# Mutational analysis of a minibinder against a PAC domain-containing protein

The target is a PAC domain-containing protein from Bilateria, or possibly one domain of it: MPGSRRGLVAPQNTFLESIVRKCSGAHTAFILSNAQILDYPIVYSNDGFTKISGYLRADLMNKSSTCNFMYGDLTSTDTQTKIRDALENCHIEQIEVLLYKKNKTPIWVFMQIAPIINERDTVVLYLCTFTDITALKQPIETEDAKVDDAFRTFDVLNVRVTMTGAGEFEVSITFIKKYL

The starting minibinder has 66 residues: MDVLVTFRYTAKGLKSTEVTIILPNGNSVTADVDIDADDDDTDEELFEKAYKEAKKTIKEALKELQ

Computed backbone of the complex, before any changes:
């Protein structure tokens, strides 16, 4: 019973709104997962997630939003447990975790997990965002930042969480492309 | 001309696709379409599929009006 979520509706709504607004950013990595199926399988990943992780949407078929397929030798058991607990217990989580890209390169990410509930207080989706914080964990740094900052005609316009007339929540992702 | 595509996801995956074409004069046309999404599609590839299907739908609608 998700009673604790009811006590946090206002802060949870504010947190979810901040996370959703962040997902409209050009370089934000995020996934959506089905909260009602065992192991919380991924149902959508944006191109930002592919860029940060190296996994294409095809690679993510049947993969868990725990991101256990990205765990490796240096991924702390404590952080693995915190991620699973957040998904199993339906609570907000923010955590720094060491994951491994598809090519096995380690990457530090700041992972945020936000449950999306319907009006019956049932969690239906998880929205998970990922921010590469490797530069903050590695004291050197220079600049191999290849900012893909070229003029873009195709971009994310917004990401929104909306409720249908049947009381189910949807995540809407709007893209814009300019044609001249 | 700007084209907007909105994908709506639920726990069961992609539920619906909506394409809005905004003309230079500010008028717009919106079409609801179904697309054949591949697991390998990038966001931009999905966008182009939706836009292509919307153009097809608009052409069909125009024919029915004649």
């Amino acid at each position: 019973m998700p009673g604790s979520r009811r006590g946090l509706v206002a802060p949870q709504n504010t947190f979810l709104e901040s996370i959703v607004r962040k997902c409209s950013g050009a370089h934000t990595a995020f996934i959506l997962s089905n909260a009602q199926i065992l192991d919380y399988p991924i149902v959508y990943s944006n191109d930002g997630f592919t860029k940060i992780s190296g996994y294409l949407r095809a690679d993510l078929m049947n993969k868990s939003s725990t991101c256990n397929f990205m765990y490796g030798d240096l991924t702390s058991t404590d952080t693995q447990t915190k991620i699973r607990d957040a998904l199993e217990n339906c609570h907000i989580e923010q955590i720094e975790v060491l994951l491994y890209k598809k090519n096995k390169t380690p990457i530090w990410v700041f992972m945020q997990i936000a449950p999306i509930i319907n009006e019956r207080d049932t969690v239906v989706l998880y929205l998970c965002t990922f921010t590469d914080i490797t530069a903050l964990k590695q004291p050197i740094e220079t600049e191999d930042a290849k900012v893909d900052d070229a003029f873009r005609t195709f971009d994310v316009l917004n990401v929104r969480v909306t409720m249908t007339g049947a009381g189910e929540f949807e995540v809407s992702i709007t893209f814009i492309k300019k044609y001249l | 001309m700007d084209v907007l595509v909105t994908f709506r996801y639920t726990a069961k995956g992609l539920k619906s696709t909506e394409v809005t074409i905004i003309l230079p004069n500010g008028n717009s046309v919106t079409a609801d379409v179904d697309i054949d999404a591949d697991d390998d599609d990038t966001d931009e590839e999905l966008f182009e599929k939706a836009y292509k299907e919307a153009k097809k739908t608009i052409k069909e609608a125009l024919k029915e009006l004649q």

The site centers on the target strand from Val171 to Tyr179, which pairs with the binder's first strand through backbone hydrogen bonds. The binder's first helix lies against target Phe154, Phe175 and Lys177, and the loop before it reaches target Arg57, Ala58 and Met61.

All structures and effects described here are computational predictions, not measurements. Each design is made from the best one so far, the incumbent, and compared with it.

## Asp39→Trp

Binder Asp39, in the loop, touches target Ala58 and Met61 and forms a backbone hydrogen bond with Ala58. The tryptophan design is predicted to bind better and becomes the incumbent. It keeps those contacts and adds target Val43 and Arg57, probably because the indole covers nonpolar surface that aspartate leaves exposed.

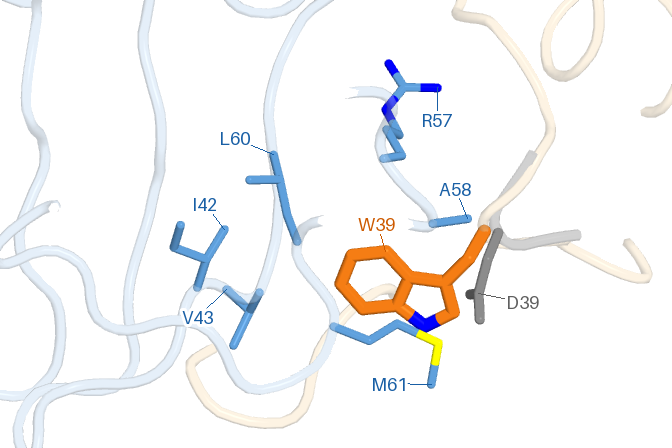
Asp39→Trp near target Val43, Arg57, Ala58 and Met61, with the old side chain gray, the new one orange and target residues blue. Dashes in these pictures mark polar contacts in a single prediction; some don't hold up in repeat predictions, and the text doesn't count them.

## Met1→Leu/Arg8→Lys/Asp43→Phe

In the binder's strand, Met1 touches target Tyr179 and Arg8 pairs with target Glu170. Helical Asp43 hydrogen-bonds to target Tyr44 and Asp47 and forms a salt bridge with target Arg57. The calculation strongly disfavors this design. Leu1 and Lys8 preserve their contacts, but the binder shifts and Phe43 meets target Lys22, Cys23, Ile173 and Phe175. Loss of the aspartate's polar network is the likeliest cause, although it is not tested alone.

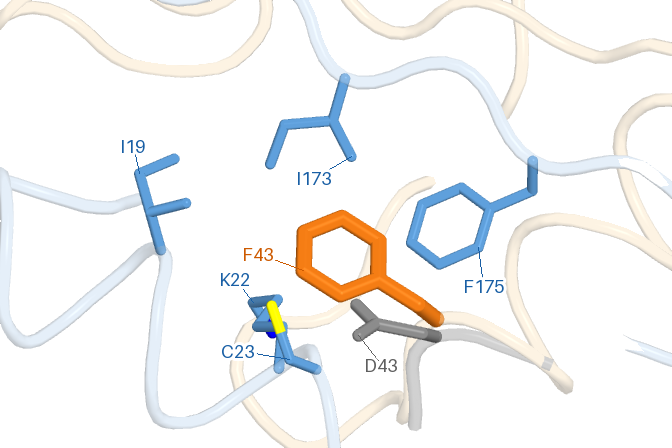
Asp43→Phe, with the binders superposed, near target Lys22, Cys23, Ile173 and Phe175.

## Asp2→Leu/Phe7→Thr/Arg8→Tyr

Binder Asp2 and Arg8 form salt bridges with target Lys178 and Glu170, respectively, while Phe7 rests on target Phe175. This design is expected to be a weaker binder. Both bridges give way to packing contacts, and Thr7 trades the aromatic contact for a hydrogen bond to the backbone of target Ile173. Any of these losses could contribute.

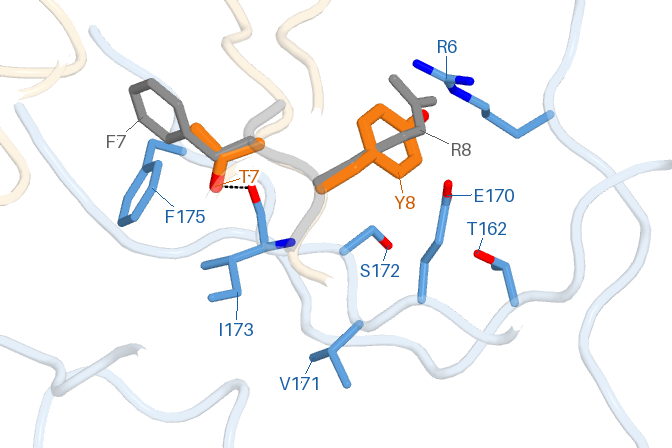
Arg8→Tyr and Phe7→Thr beside target Glu170, Ser172, Ile173 and Phe175.

## Asp2→Leu/Val3→Met/Phe7→Trp

Along the binder's strand, Asp2 contacts target Ile176 and Lys178, Val3 meets target Tyr179, and Phe7 meets target Phe175. Predicted binding is far worse. The variant cannot be placed reliably on the target, so no contacts are available to explain the result.

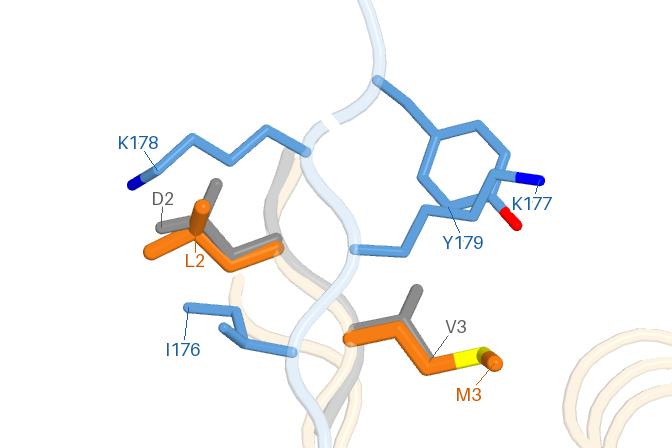
Val3→Met and Asp2→Leu overlaid on the earlier pose, beside target Ile176 to Tyr179.

## Glu44→Ser

Binder Glu44, in the helix, lies against target Phe154 and pairs with target Lys177. Serine is disfavored by the calculation. It still touches Phe154 but loses the salt bridge, which suggests that the negative charge matters here.

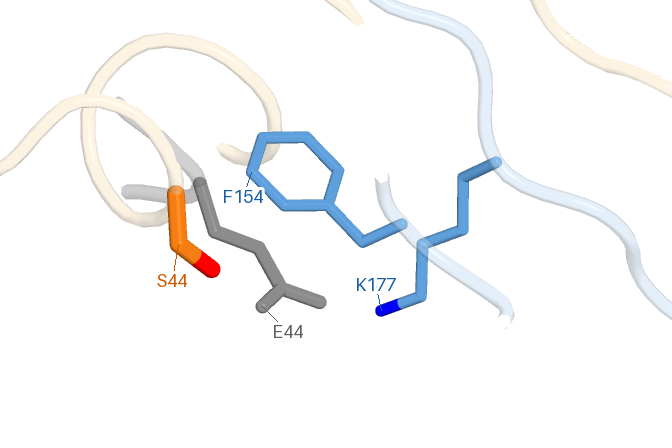
Glu44→Ser with target Phe154 and Lys177.

## Phe7→Trp

Binder Phe7 pairs its backbone with target Ile173 and sets its ring against target Phe175. With tryptophan as the only mutation, the design is predicted to bind worse. Both interactions persist, while binder Ala11 loses touch with target Leu125. The larger ring may displace the end of the strand, but the local contacts offer no clear explanation.

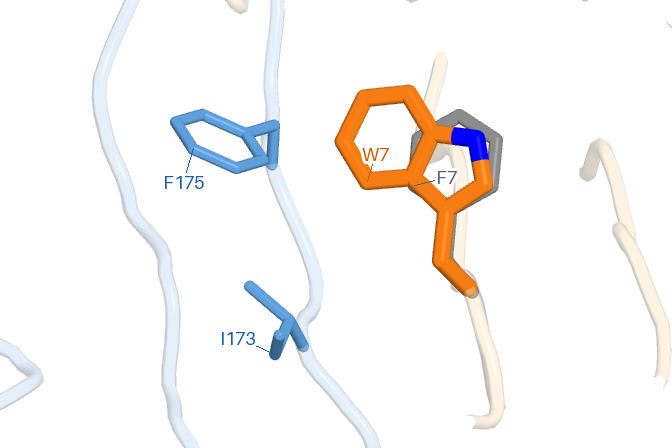
Phe7→Trp with target Ile173 and Phe175.

## Leu4→Ile

Binder Leu4 extends from the strand toward target Leu157, Thr174 and Ile176. Isoleucine leaves predicted binding essentially unchanged and is not adopted. It retains Leu157 and Ile176, so the lost contact with Thr174 appears to matter little.

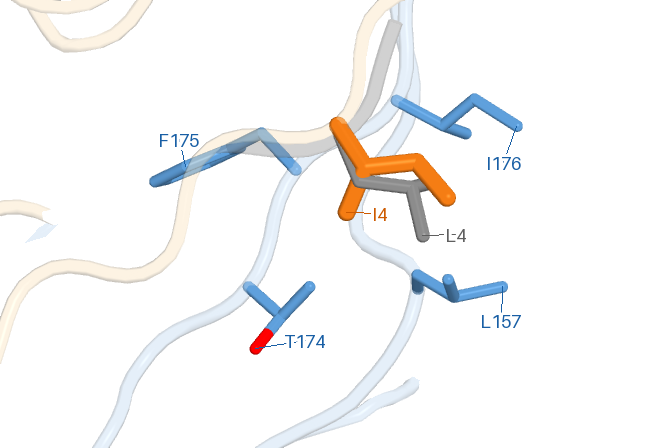
Leu4→Ile among target Leu157, Thr174 and Ile176.

## Val5→Ala/Arg8→His/Asp41→Tyr

Binder Val5 and loop residue Asp41 make backbone hydrogen bonds to target Phe175 and Arg57, respectively, and Arg8 pairs with target Glu170. The calculation favors this design, and all three mutations pass into the new incumbent. Ala5 and Tyr41 keep the backbone bonds, whereas His8 replaces the salt bridge with hydrogen bonds to target Glu170 and Ser172. Histidine may suit this polar pair, but the gain cannot be assigned to one mutation.

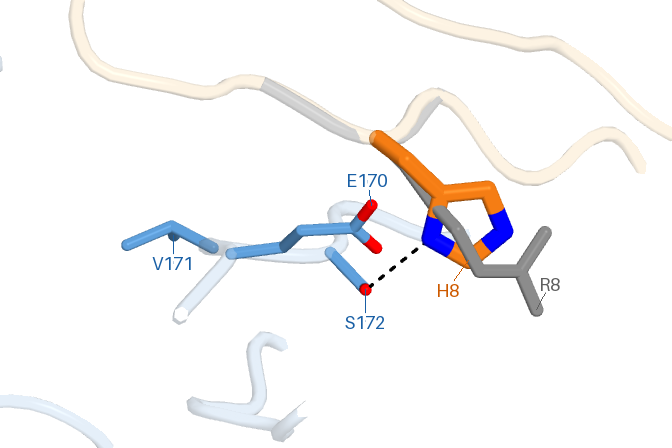
Arg8→His facing target Glu170, Val171 and Ser172.

## Phe47→Tyr

Binder Phe47 projects from the helix onto target Phe154, Phe175 and Lys177. Adding a hydroxyl is expected to give a weaker binder. Tyr47 gains a hydrogen bond to target Tyr179 but loses Phe175, suggesting that aromatic packing is worth more here than the polar contact.

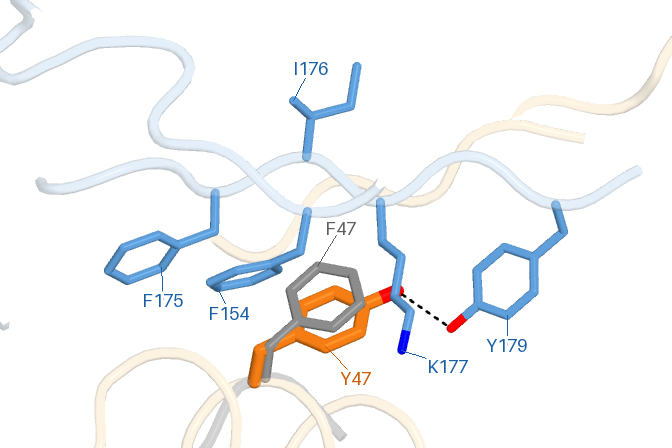
Phe47→Tyr among target Phe154, Phe175, Lys177 and Tyr179.

## Val3→Gln/Phe7→Leu/Tyr9→Ile

On one face of the binder's strand, Val3 touches target Tyr179, Phe7 touches target Phe175, and Tyr9 touches target Tyr44 and Ile173. The combination is predicted to bind much worse. Gln3 adds a hydrogen bond to Tyr179, Leu7 still reaches Phe175, and Ile9 exchanges Ile173 for target Leu32. Backbone pairing survives, so removing two aromatic rings may loosen the packing, though the individual effects are unresolved.

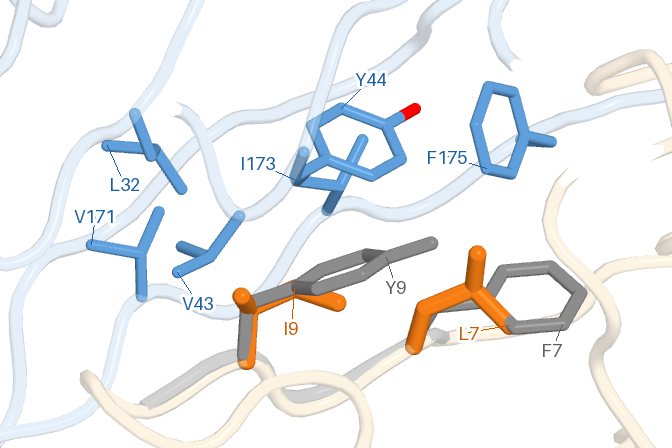
Tyr9→Ile and Phe7→Leu near target Leu32, Tyr44, Ile173 and Phe175.

## Val3→Phe

Binder Val3 pairs with the backbone of target Lys177 and, like binder Met1, leans on target Tyr179. The calculation disfavors phenylalanine. Phe3 keeps both interactions, but Met1 no longer packs against Tyr179, perhaps because the ring crowds this end of the strand.

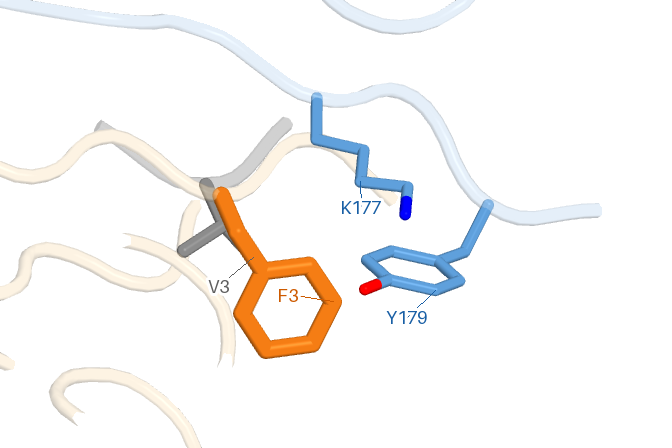
Val3→Phe beside target Lys177 and Tyr179.

## Ala5→Val

Binder Ala5 meets target Phe175 only through its backbone. Restoring the original valine makes no appreciable difference to predicted binding, and alanine stays. Val5 makes the same backbone bond. The earlier gain from Val5→Ala/Arg8→His/Asp41→Tyr therefore probably comes from His8, Tyr41 or both.

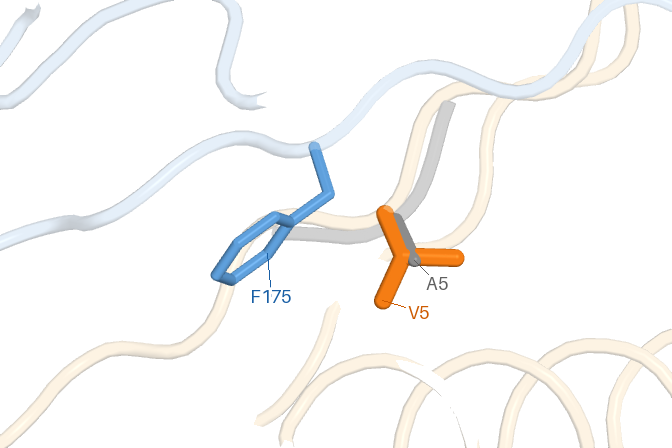
Ala5→Val beside target Phe175.

## Ala5→Leu/Phe47→Tyr/Glu48→Ser

Binder Ala5 pairs with target Phe175, Phe47 covers target Phe154, Phe175 and Lys177, and Glu48 forms a salt bridge with that lysine. A much weaker binder is expected. The pose changes, Leu5 and Tyr47 both contact Phe154, and Ser48 has no stable partner on the target. Crowding between strand and helix, loss of the charge pair, or both may be responsible.

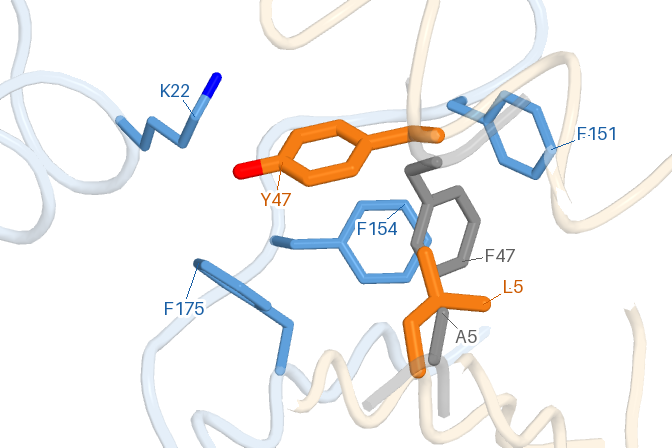
Phe47→Tyr and Ala5→Leu, with the binders superposed, near target Phe151, Phe154 and Phe175.

## Ala5→Tyr/Lys15→Tyr/Phe47→Met

Binder Ala5 and Phe47 meet target Phe175 through backbone and ring, respectively, while Lys15, in the second strand, bridges target Glu168 and Glu170. This design is strongly disfavored by the calculation. Tyr5 hydrogen-bonds to target Tyr179, but Tyr15 only grazes Glu170, and Met47 keeps the target phenylalanines while losing Lys177. The missing salt bridges and the bulk at position 5 are plausible causes that cannot be separated from the change at 47.

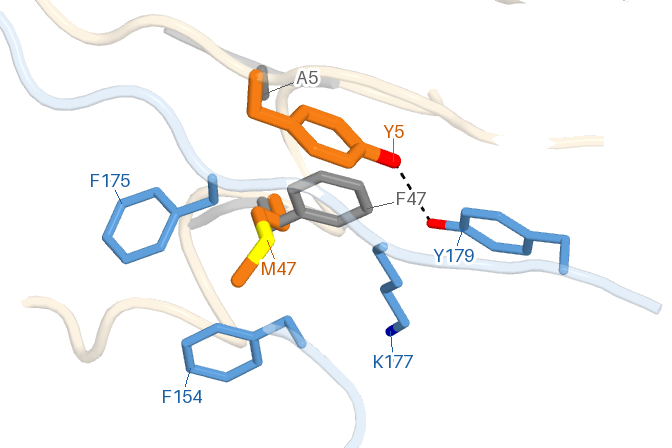
Phe47→Met and Ala5→Tyr, with the binders superposed, near target Phe154, Phe175, Lys177 and Tyr179.

## Ala11→Phe

Binder Ala11, in the loop after the first strand, touches target Asn34 and Leu125 and makes a backbone hydrogen bond to Asn34. The phenylalanine design is predicted to bind worse. It retains these contacts and adds target Gln36 and Val124, so lost contacts at this position are not the explanation. The loop may simply accommodate a small residue more easily.

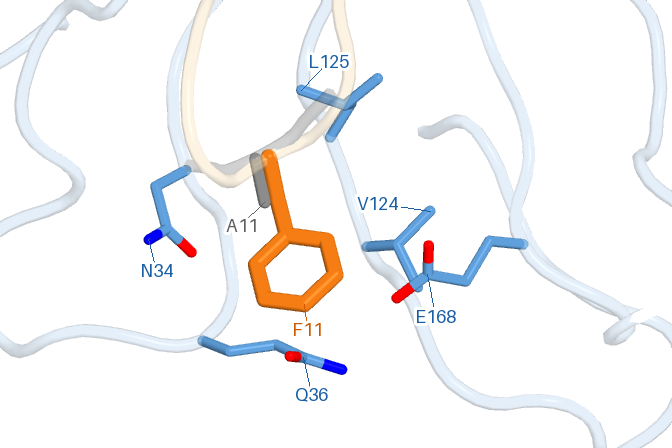
Ala11→Phe among target Asn34, Gln36, Val124 and Leu125.

## Tyr9→Val

Binder Tyr9 lies against target Tyr44 and Ile173, with its backbone paired to target Val171. Valine is expected to weaken binding. Like isoleucine before it, it contacts target Leu32 and Tyr44 but not Ile173, and binder Lys15 also loses its bridge to target Glu170. A short, branched side chain seems unable to span the surface that the ring covers.

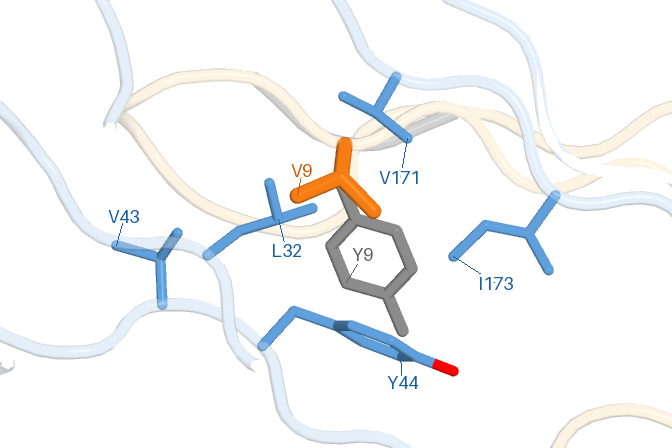
Tyr9→Val near target Leu32, Tyr44, Val171 and Ile173.

## Ala11→Val

The methyl group of binder Ala11 sits against target Asn34 and Leu125. The calculation disfavors its enlargement to valine. Val11 keeps these contacts and adds target Val124, reinforcing the inference that extra bulk fits poorly in this loop even when it touches more of the target.

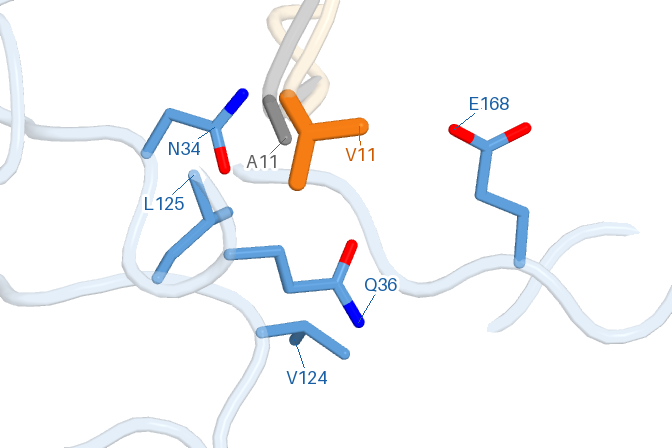
Ala11→Val among target Asn34, Val124 and Leu125.

## Glu44→Tyr

Binder Glu44 combines contact with target Phe154 and a salt bridge to target Lys177. Predicted binding is worse with tyrosine. The new side chain packs against both residues and hydrogen-bonds to the lysine, but, as with serine, a neutral group apparently cannot replace the carboxylate.

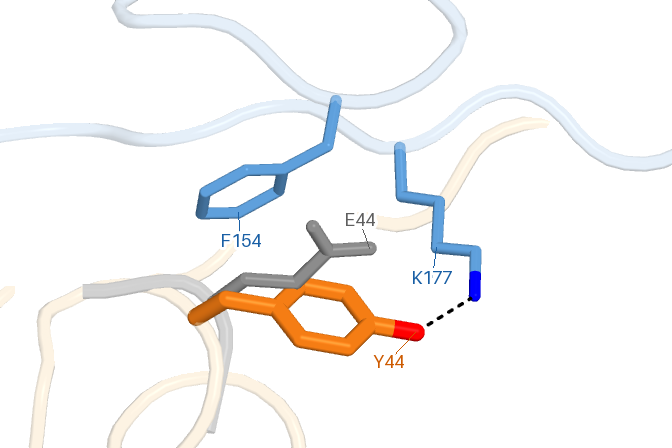
Glu44→Tyr with target Phe154 and Lys177.

## Asp39→Trp/Val5→Ala/Arg8→His/Asp41→Tyr

The last incumbent carries these four mutations and is the best design overall. Its interface is modelled with confidence, and it is predicted to bind far better than the starting minibinder.

Its sequence is: MDVLATFHYTAKGLKSTEVTIILPNGNSVTADVDIDADWDYTDEELFEKAYKEAKKTIKEALKELQ

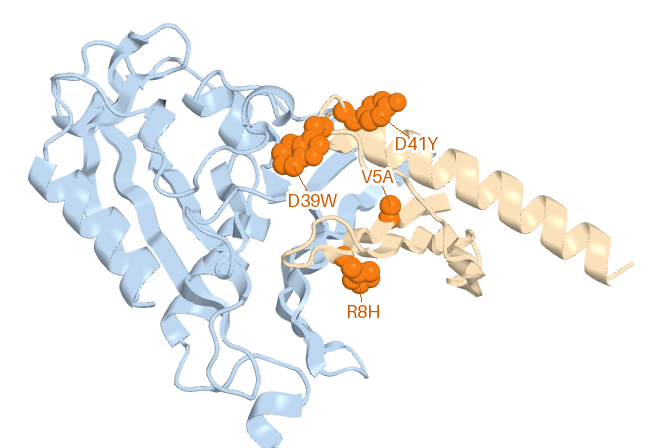
The final complex, with the target pale blue, the binder pale orange and the side chains that differ from the start as orange spheres.

The predictions favor a binder that pairs a strand with target Val171 to Tyr179 and covers the adjoining surface with aromatic rings: Phe7 and Phe47 at target Phe175, Tyr9 at target Tyr44 and Ile173, and Trp39 at target Val43, Arg57 and Met61. Trp39 is the only gain traced to a single mutation.

Around this core, they favor an acidic residue at binder position 44, opposite target Lys177. Combined mutations give less direct support to binder Asp43, Glu48 and Lys15, and to His8 together with Tyr41. Compact side chains are preferred at binder positions 3 (valine), 11 (alanine) and probably 5 (alanine or valine), while position 4 accepts leucine or isoleucine. The predictions argue against adding bulk at the compact positions, resizing the rings at 7 and 9, adding a hydroxyl at 47, or neutralizing the helix's acidic contacts.